Researcher: The target is a LuxR-family two-component transcriptional regulator from Chitinophagaceae, or possibly one domain of it: MPDTRYIAIVDDHTMFRKGLAALVNLFPRYEVLFQASDGREMIERLKYQRLPDIILLDVTMPRMDGYEAAEWLRQHQPDIHVLALSTMESEIAIIKMIRHGAKGYILKDAEPEELKLAFDEVCSRGFFFNDLVTRKVMQSISQLVNENSPLHALVKLSQRELEFIRRACSEKSYQEIAKEMFVSERTVDGYREALFRKLNVSTRVGLVLYAVKHNLVVI

The starting design is a 63-residue minibinder: MKKLKYRIEIYKNEDDGTYTVEVELKYGKVSFRLRKTTDDKREARYHAIRAVIEFLQAVEEAQ

Predicted structure:
């Protein structure tokens, strides 16, 4: 395979992103095509440049997070291989990135040799998942019956219910939450009633305690 | 209370050195079954990963 493979790096941490680009440019037959600080910048650059073979995509980014960026790529540029790059080894982050089309998941503390291997494997096989990531995915199955698990909540609750929970973990009134979510107060009552039923809680305090216990929010 | 049943096994076939992945997943009304033989362990692992992801998505959609 004589041809150079092109890499794009999408990450909001400037020093890390620049250091990673320098490292990648040392790999034989790989070259960084462009860098972007978020998903929106990534999309703009894809309009005006040749397409990369691989996008290294940070999971946690402002404005357009890694899940949203991966989903956009799955829908609009499915031939580009997405490798998730994250400090998180959480089952939820891994599952969501793969669901949104990531072909691999690499921790940011991986050795350079593992990153090169991931590039080689994705280009030749179409995927790269190491043993740790594989174990996390397999372990996620047993979490379905564990009502204390963040994965159980993710499977059980809708996206709008999760948005409501996050906003309810504050001092905001239900009226303020409804306004922020662009719904009626009646709709917010519906979310609240559904969540009380689904999570077997009876008060807003109970809802907040559930969310903190299951890592649905960070206080 | 819904019951989770699962079996995920990857094993090497002694006769030809290939790998077989077997997946059986069931939660509530959702079930998924896969048996596939591949040339190497990494491909078998990938099939197991995809099966789990598809199963979890199906469980979510059934709610």
């Amino acid at each position: 395979m004589p041809d150079t493979r092109y890499i794009a790096i999408v990450d909001d941490h400037t020093m890390f992103r620049k250091g990673l680009a320098a490292l990648v440019n040392l790999f034989p037959r790989y070259e960084v095509l462009f860098q972007a600080s978020d998903g929106r910048e990534m999309i703009e650059r894809l309009k005006y440049q040749r397409l990369p073979d691989i996008i290294l995509l940070d999971v946690t980014m402002p404005r357009m997070d890694g899940y949203e960026a991966a989903e956009w790529l799955r829908q609009h540029q499915p031939d580009i291989h997405v490798l998730a790059l994250s400090t998180m080894e959480s089952e939820i982050a891994i599952i969501k990135m793969i669901r949104h089309g990531a072909k691999g998941y690499i921790l940011k503390d991986a050795e350079p040799e593992e990153l090169k291997l991931a590039f080689d494997e994705v280009c030749s096989r179409g995927f790269f998942f190491n043993d740790l990531v594989t174990r996390k995915v397999m372990q996620s199955i047993s979490q379905l019956v564990n009502e204390n698990s963040p994965l159980h909540a993710l499977v059980k609750l809708s996206q709008r219910e999760l948005e409501f929970i996050r906003r309810a973990c504050s001092e905001k009134s239900y009226q303020e939450i409804a306004k922020e979510m662009f719904v009626s107060e009646r709709t917010v009552d519906g979310y609240r009633e559904a969540l009380f039923r689904k999570l077997n809680v009876s008060t807003r305090v109970g809802l907040v305690l559930y969310a903190v216990k299951h890592n649905l929010v960070v206080i | 209370m819904k019951k989770l049943k699962y079996r995920i096994e990857i094993y090497k076939n002694e006769d030809d050195g290939t790998y077989t992945v077997e997946v059986e997943l069931k939660y509530g009304k959702v079930s998924f079954r896969l048996r596939k033989t591949t040339d190497d362990k990494r491909e078998a692992r990938y099939h197991a990963i995809r099966a789990v992801i598809e199963f979890l998505q199906a469980v979510e959609e059934a709610q």

How does it sit?

Modeller: All structures and effects here are predicted, and none is measured. The binder's helix lays I49, V52, I53 and L56 along a hydrophobic target surface that includes I95, I98, V137, I141 and L144. Binder residues L4, Y6 and L25 also gather around the target's I141. Toward the edges, the binder's D40, R42, R45 and E60 form salt bridges with the target's R125, E121, D131 and R99, respectively.

Researcher: The first trial combines D15S and R42K. Is predicted binding better, or not?

Modeller: Better, yes, so both changes enter the working design. Binder loop position 15 has no steady target contact either way. On the helix, lysine keeps arginine's salt bridge to target E121 and still lies near the like-charged R125, but now nestles against R125 and F127. That fit may explain the gain, though neither change is isolated.

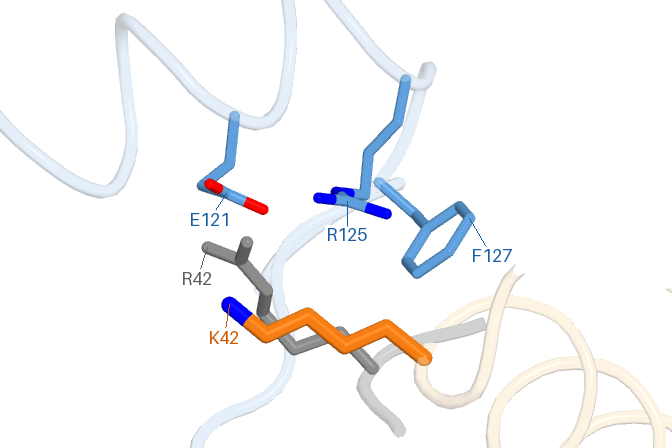
R42K beside target E121, R125 and F127, with the old side chain gray, the new one orange and target residues blue. Dashes in these pictures mark polar contacts in a single prediction; the discussion ignores those that don't recur across predictions.

Researcher: Could D40E with E60Q cost the binder some grip?

Modeller: Yes, the predicted grip loosens, and neither is kept. The longer acid at loop position 40 still pairs with target R125. On the helix, Q60 trades a salt bridge to target R99 for hydrogen bonds to R99, Q159 and the L154 backbone. Losing the charge is a plausible cause, but D40E may contribute.

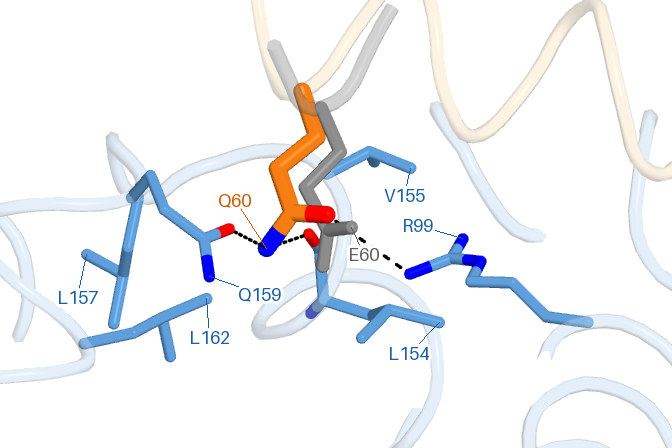
E60Q with target R99, L154 and Q159.

Researcher: True or false: V59L is predicted to bind less tightly than the working design.

Modeller: False; it is predicted to bind more tightly, and is carried forward. Late in the helix, valine touches target V155, whereas leucine reaches L144, which binder Y27 gives up. The binder's F55 also gains contact with target I141. The longer side chain seems to fit this hydrophobic patch better.

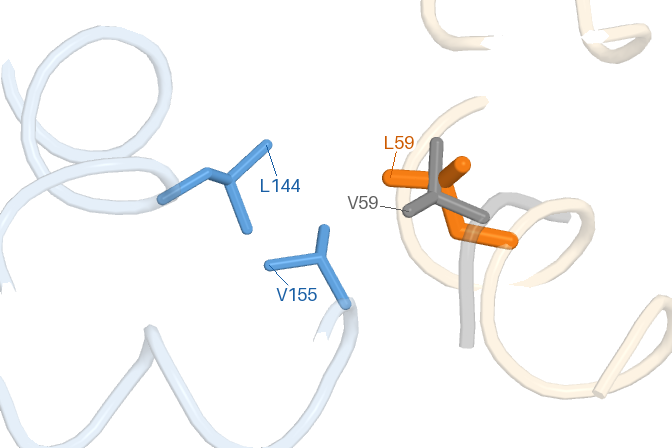
V59L with target L144 and V155.

Researcher: Is Q63N an upgrade?

Modeller: No, more of a predicted sidegrade, so Q63 stays. At the binder's tail, both amides hydrogen-bond to the target's L154 backbone and touch L157 and S158. Asparagine adds a backbone-to-backbone bond with target Q159, to no evident benefit.

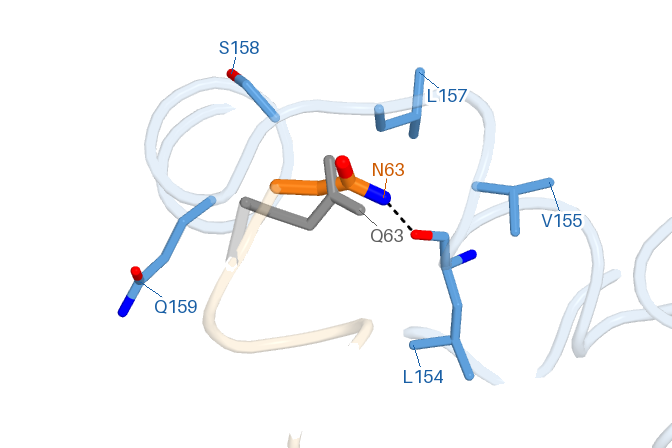
Q63N with target L154, L157, S158 and Q159.

Researcher: Does binding improve with A48L and L56M together?

Modeller: No, it's predicted to be worse, and both are dropped. Helix position 48 still meets target M138, but M56 only grazes S140, where leucine engages I95, L144 and L154. Binder Y6 and L25 also lose target I141. Either crowding at 48 or poorer packing at 56 could be responsible.

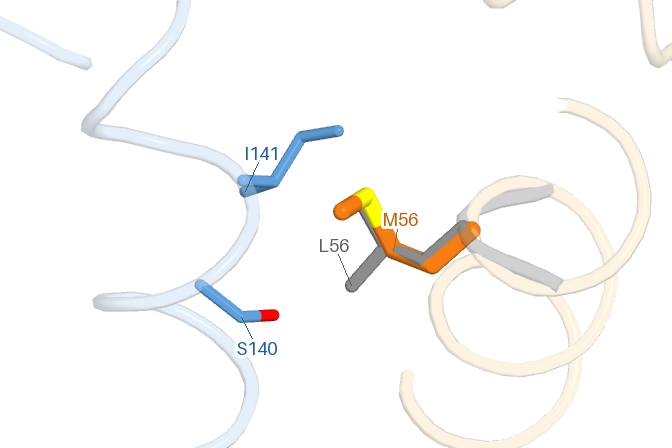
L56M near target S140 and I141, with the old binder laid onto the new pose.

Researcher: Could L4Y weaken the hold?

Modeller: Yes, the modelled hold weakens. In its loop, the binder's leucine touches target I141 and V145; tyrosine keeps only V145, and binder L56 loses target L144. The broad ring probably fits here less well than a branched aliphatic group.

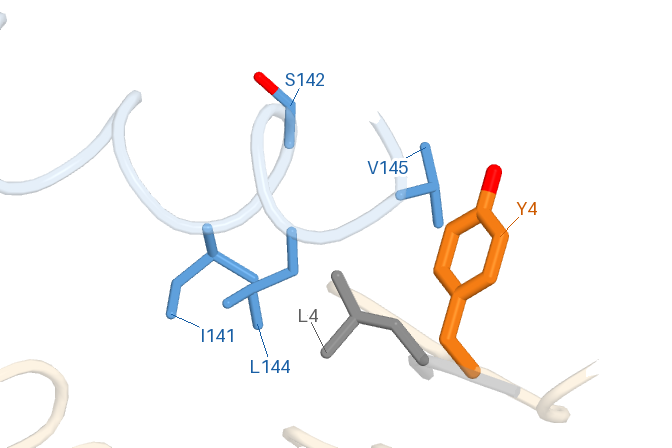
L4Y with target I141, L144 and V145.

Researcher: True or false: Y27L with A48V lowers predicted affinity.

Modeller: True, it does, so the working design stands. Y27, on the second strand, loses target V155, and position 48 loses M138. The pose shifts, and binder Y6, I8 and L25 lose their hold on target I141 or M138. The strands appear to be unseated, though by which change is unclear.

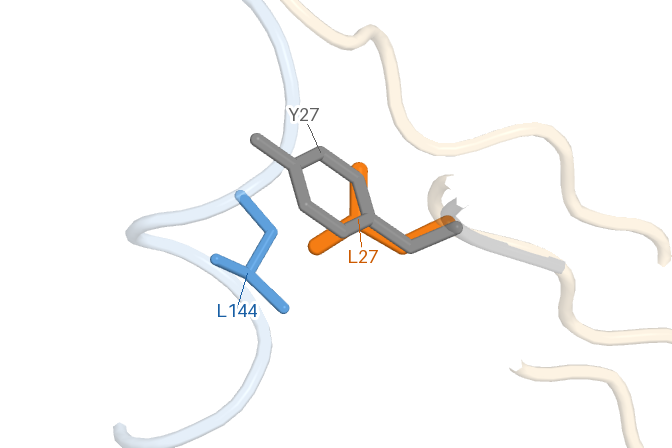
Y27L near target L144, with the old binder laid onto the new pose.

Researcher: Would Y46F be an upgrade?

Modeller: No, a large predicted downgrade. Either ring on the binder's helix rests against target F127 and F129, so the contacts don't explain the size of the drop. The hydroxyl may matter: it bonds to target K103 in the Q63N variant, although that bond isn't established in the working design.

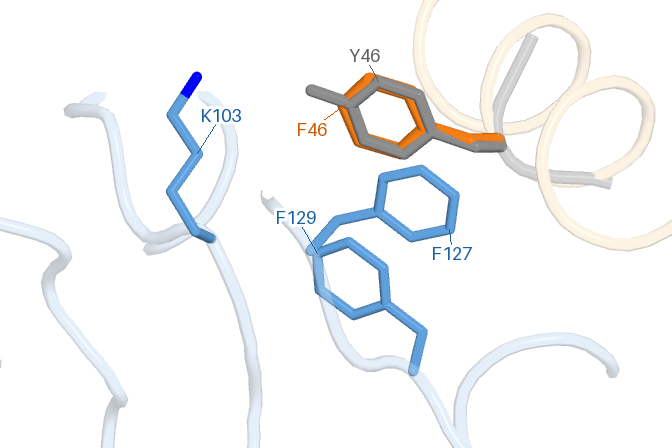
Y46F with target K103, F127 and F129.

Researcher: Is binding better after E60I, or not?

Modeller: It's predicted to be worse. The binder's glutamate pairs with target R99 and leans on L154, while isoleucine merely brushes those residues and V155. With no isoleucine charge to offer R99, the lost salt bridge is the likely cost.

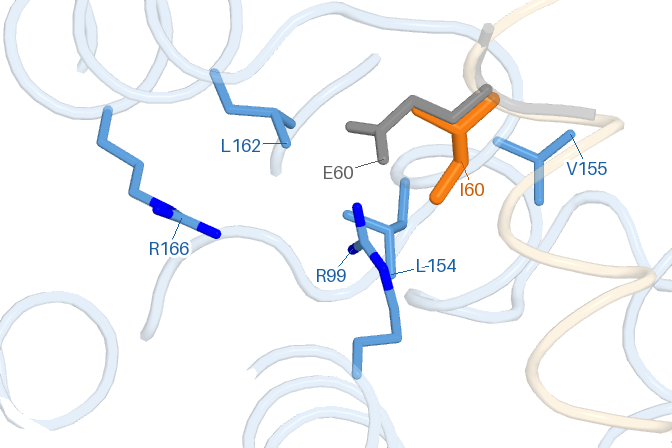
E60I with target R99, L154 and V155.

Researcher: Might Q57F cost some grip?

Modeller: Yes, the predicted grip loosens greatly. Glutamine on the binder's helix makes only glancing contact with target R99, whereas phenylalanine presses against R99 and I95. Despite the added contact, a bulky nonpolar ring may be a poor neighbour for that charged side chain.

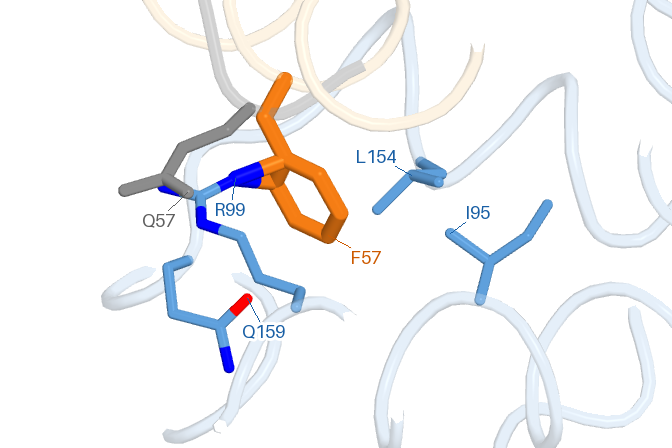
Q57F with target I95 and R99.

Researcher: True or false: R50W binds less tightly than the working design.

Modeller: True, and the predicted loss is large. Tryptophan on the helix lies against target I98, which arginine hardly reaches. However, binder R45 loses its salt bridge to target D131, and A48 and I49 lose M138. Accommodating the ring may disturb the helix's seating.

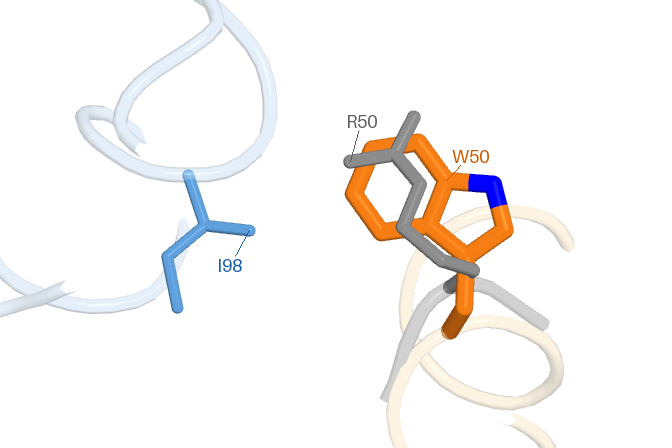
R50W with target I98.

Researcher: Is E60R an upgrade?

Modeller: No, a predicted downgrade. Arginine bonds to the target's L154 backbone and touches V155, but replaces the salt bridge with a positive charge next to R99. Together with the glutamine and isoleucine results, this suggests the position wants an acid.

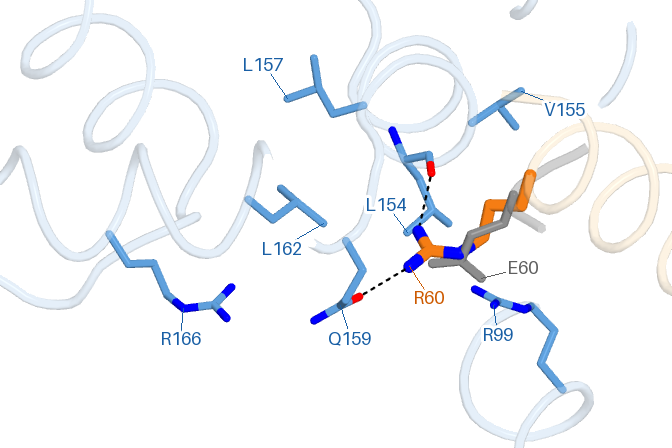
E60R with target R99, L154 and V155.

Researcher: Does A48R make binding better, or not?

Modeller: Predicted binding is far worse. Like alanine, arginine contacts target M138, but it brings a long, charged side chain against a hydrophobic one. Every larger residue tried here accompanies a loss, suggesting little spare room, though only this trial isolates the position.

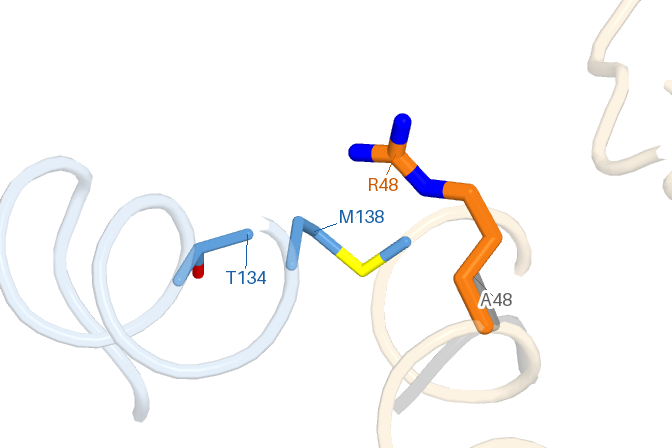
A48R with target T134 and M138.

Researcher: Could L4S loosen the binder's hold?

Modeller: Yes, the computed hold loosens. Serine lacks leucine's contacts with target I141 and V145, and binder L25 loses I141 too. Given the tyrosine result, this spot seems to prefer a medium-sized hydrophobic side chain.

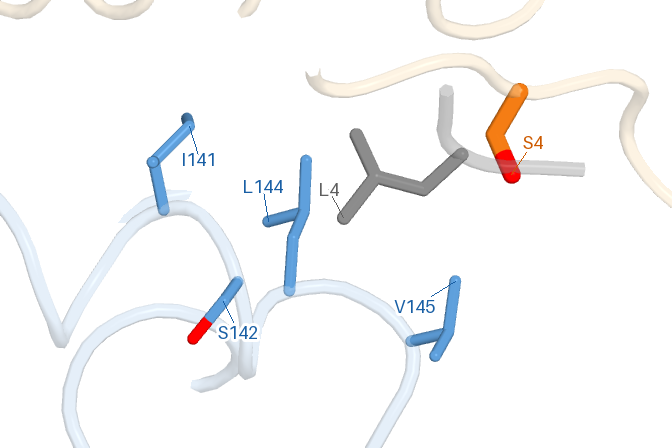
L4S with target I141 and V145.

Researcher: True or false: K42A is predicted to bind less tightly than the working design.

Modeller: False; it is predicted to bind far more tightly, and is kept. Alanine gives up the salt bridge to target E121 but still touches R125. Binder K41 gains a salt bridge to target D131, R45 bonds to the F129 backbone, and I10 reaches M138. Removing a long, positive side chain beside R125 may let this end of the helix settle closer.

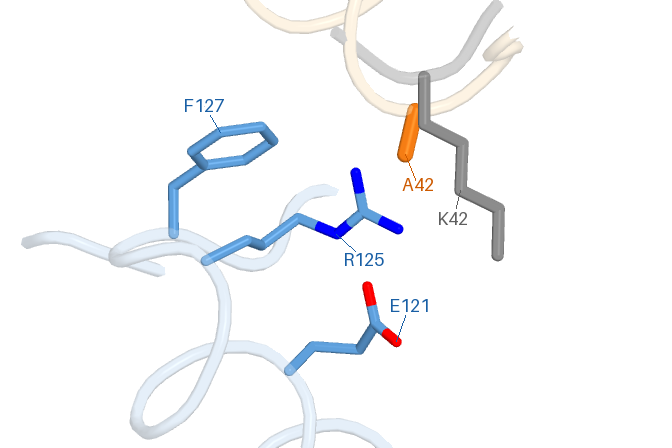
K42A with target E121, R125 and F127.

Researcher: Which design comes out best overall?

Modeller: The one carrying D15S, R42A and V59L. Its modelled interface is confident, and it is predicted to bind far better than the start: MKKLKYRIEIYKNESDGTYTVEVELKYGKVSFRLRKTTDDKAEARYHAIRAVIEFLQALEEAQ

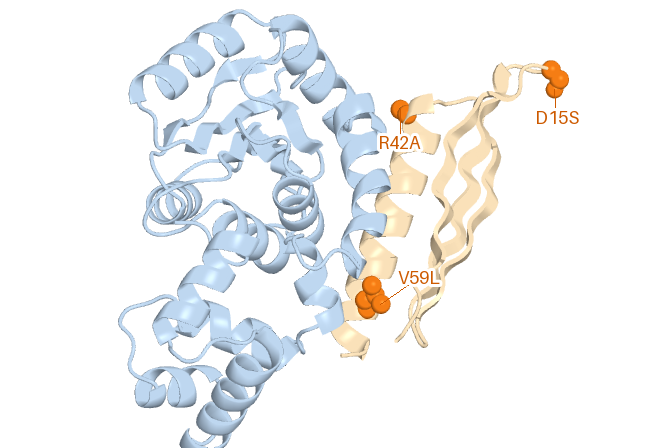
The final complex, with the target pale blue, the binder pale orange and side chains that differ from the start as orange spheres.

Researcher: What does this target want from a binder?

Modeller: The predictions favor a closely fitted hydrophobic face. Binder I49, V52, I53, L56 and L59 cover the target surface spanning I95, I98, V137, I141 and L144, while the strands help enclose M138 and I141. Leucine is favored at binder positions 4 and 59, tyrosine at 46 against target F127 and F129, and alanine at 42 and 48.

Around that face, the predictions favor matched charges: binder E60 opposite target R99, D40 opposite R125, and K41 and R45 opposite D131. They disfavor bulky aromatics at binder positions 4, 50 and 57, arginine at 48, and loss of the acid at 60. A salt bridge need not be worth keeping, however: at 42, beside the target's R125, a small neutral residue is predicted to serve best.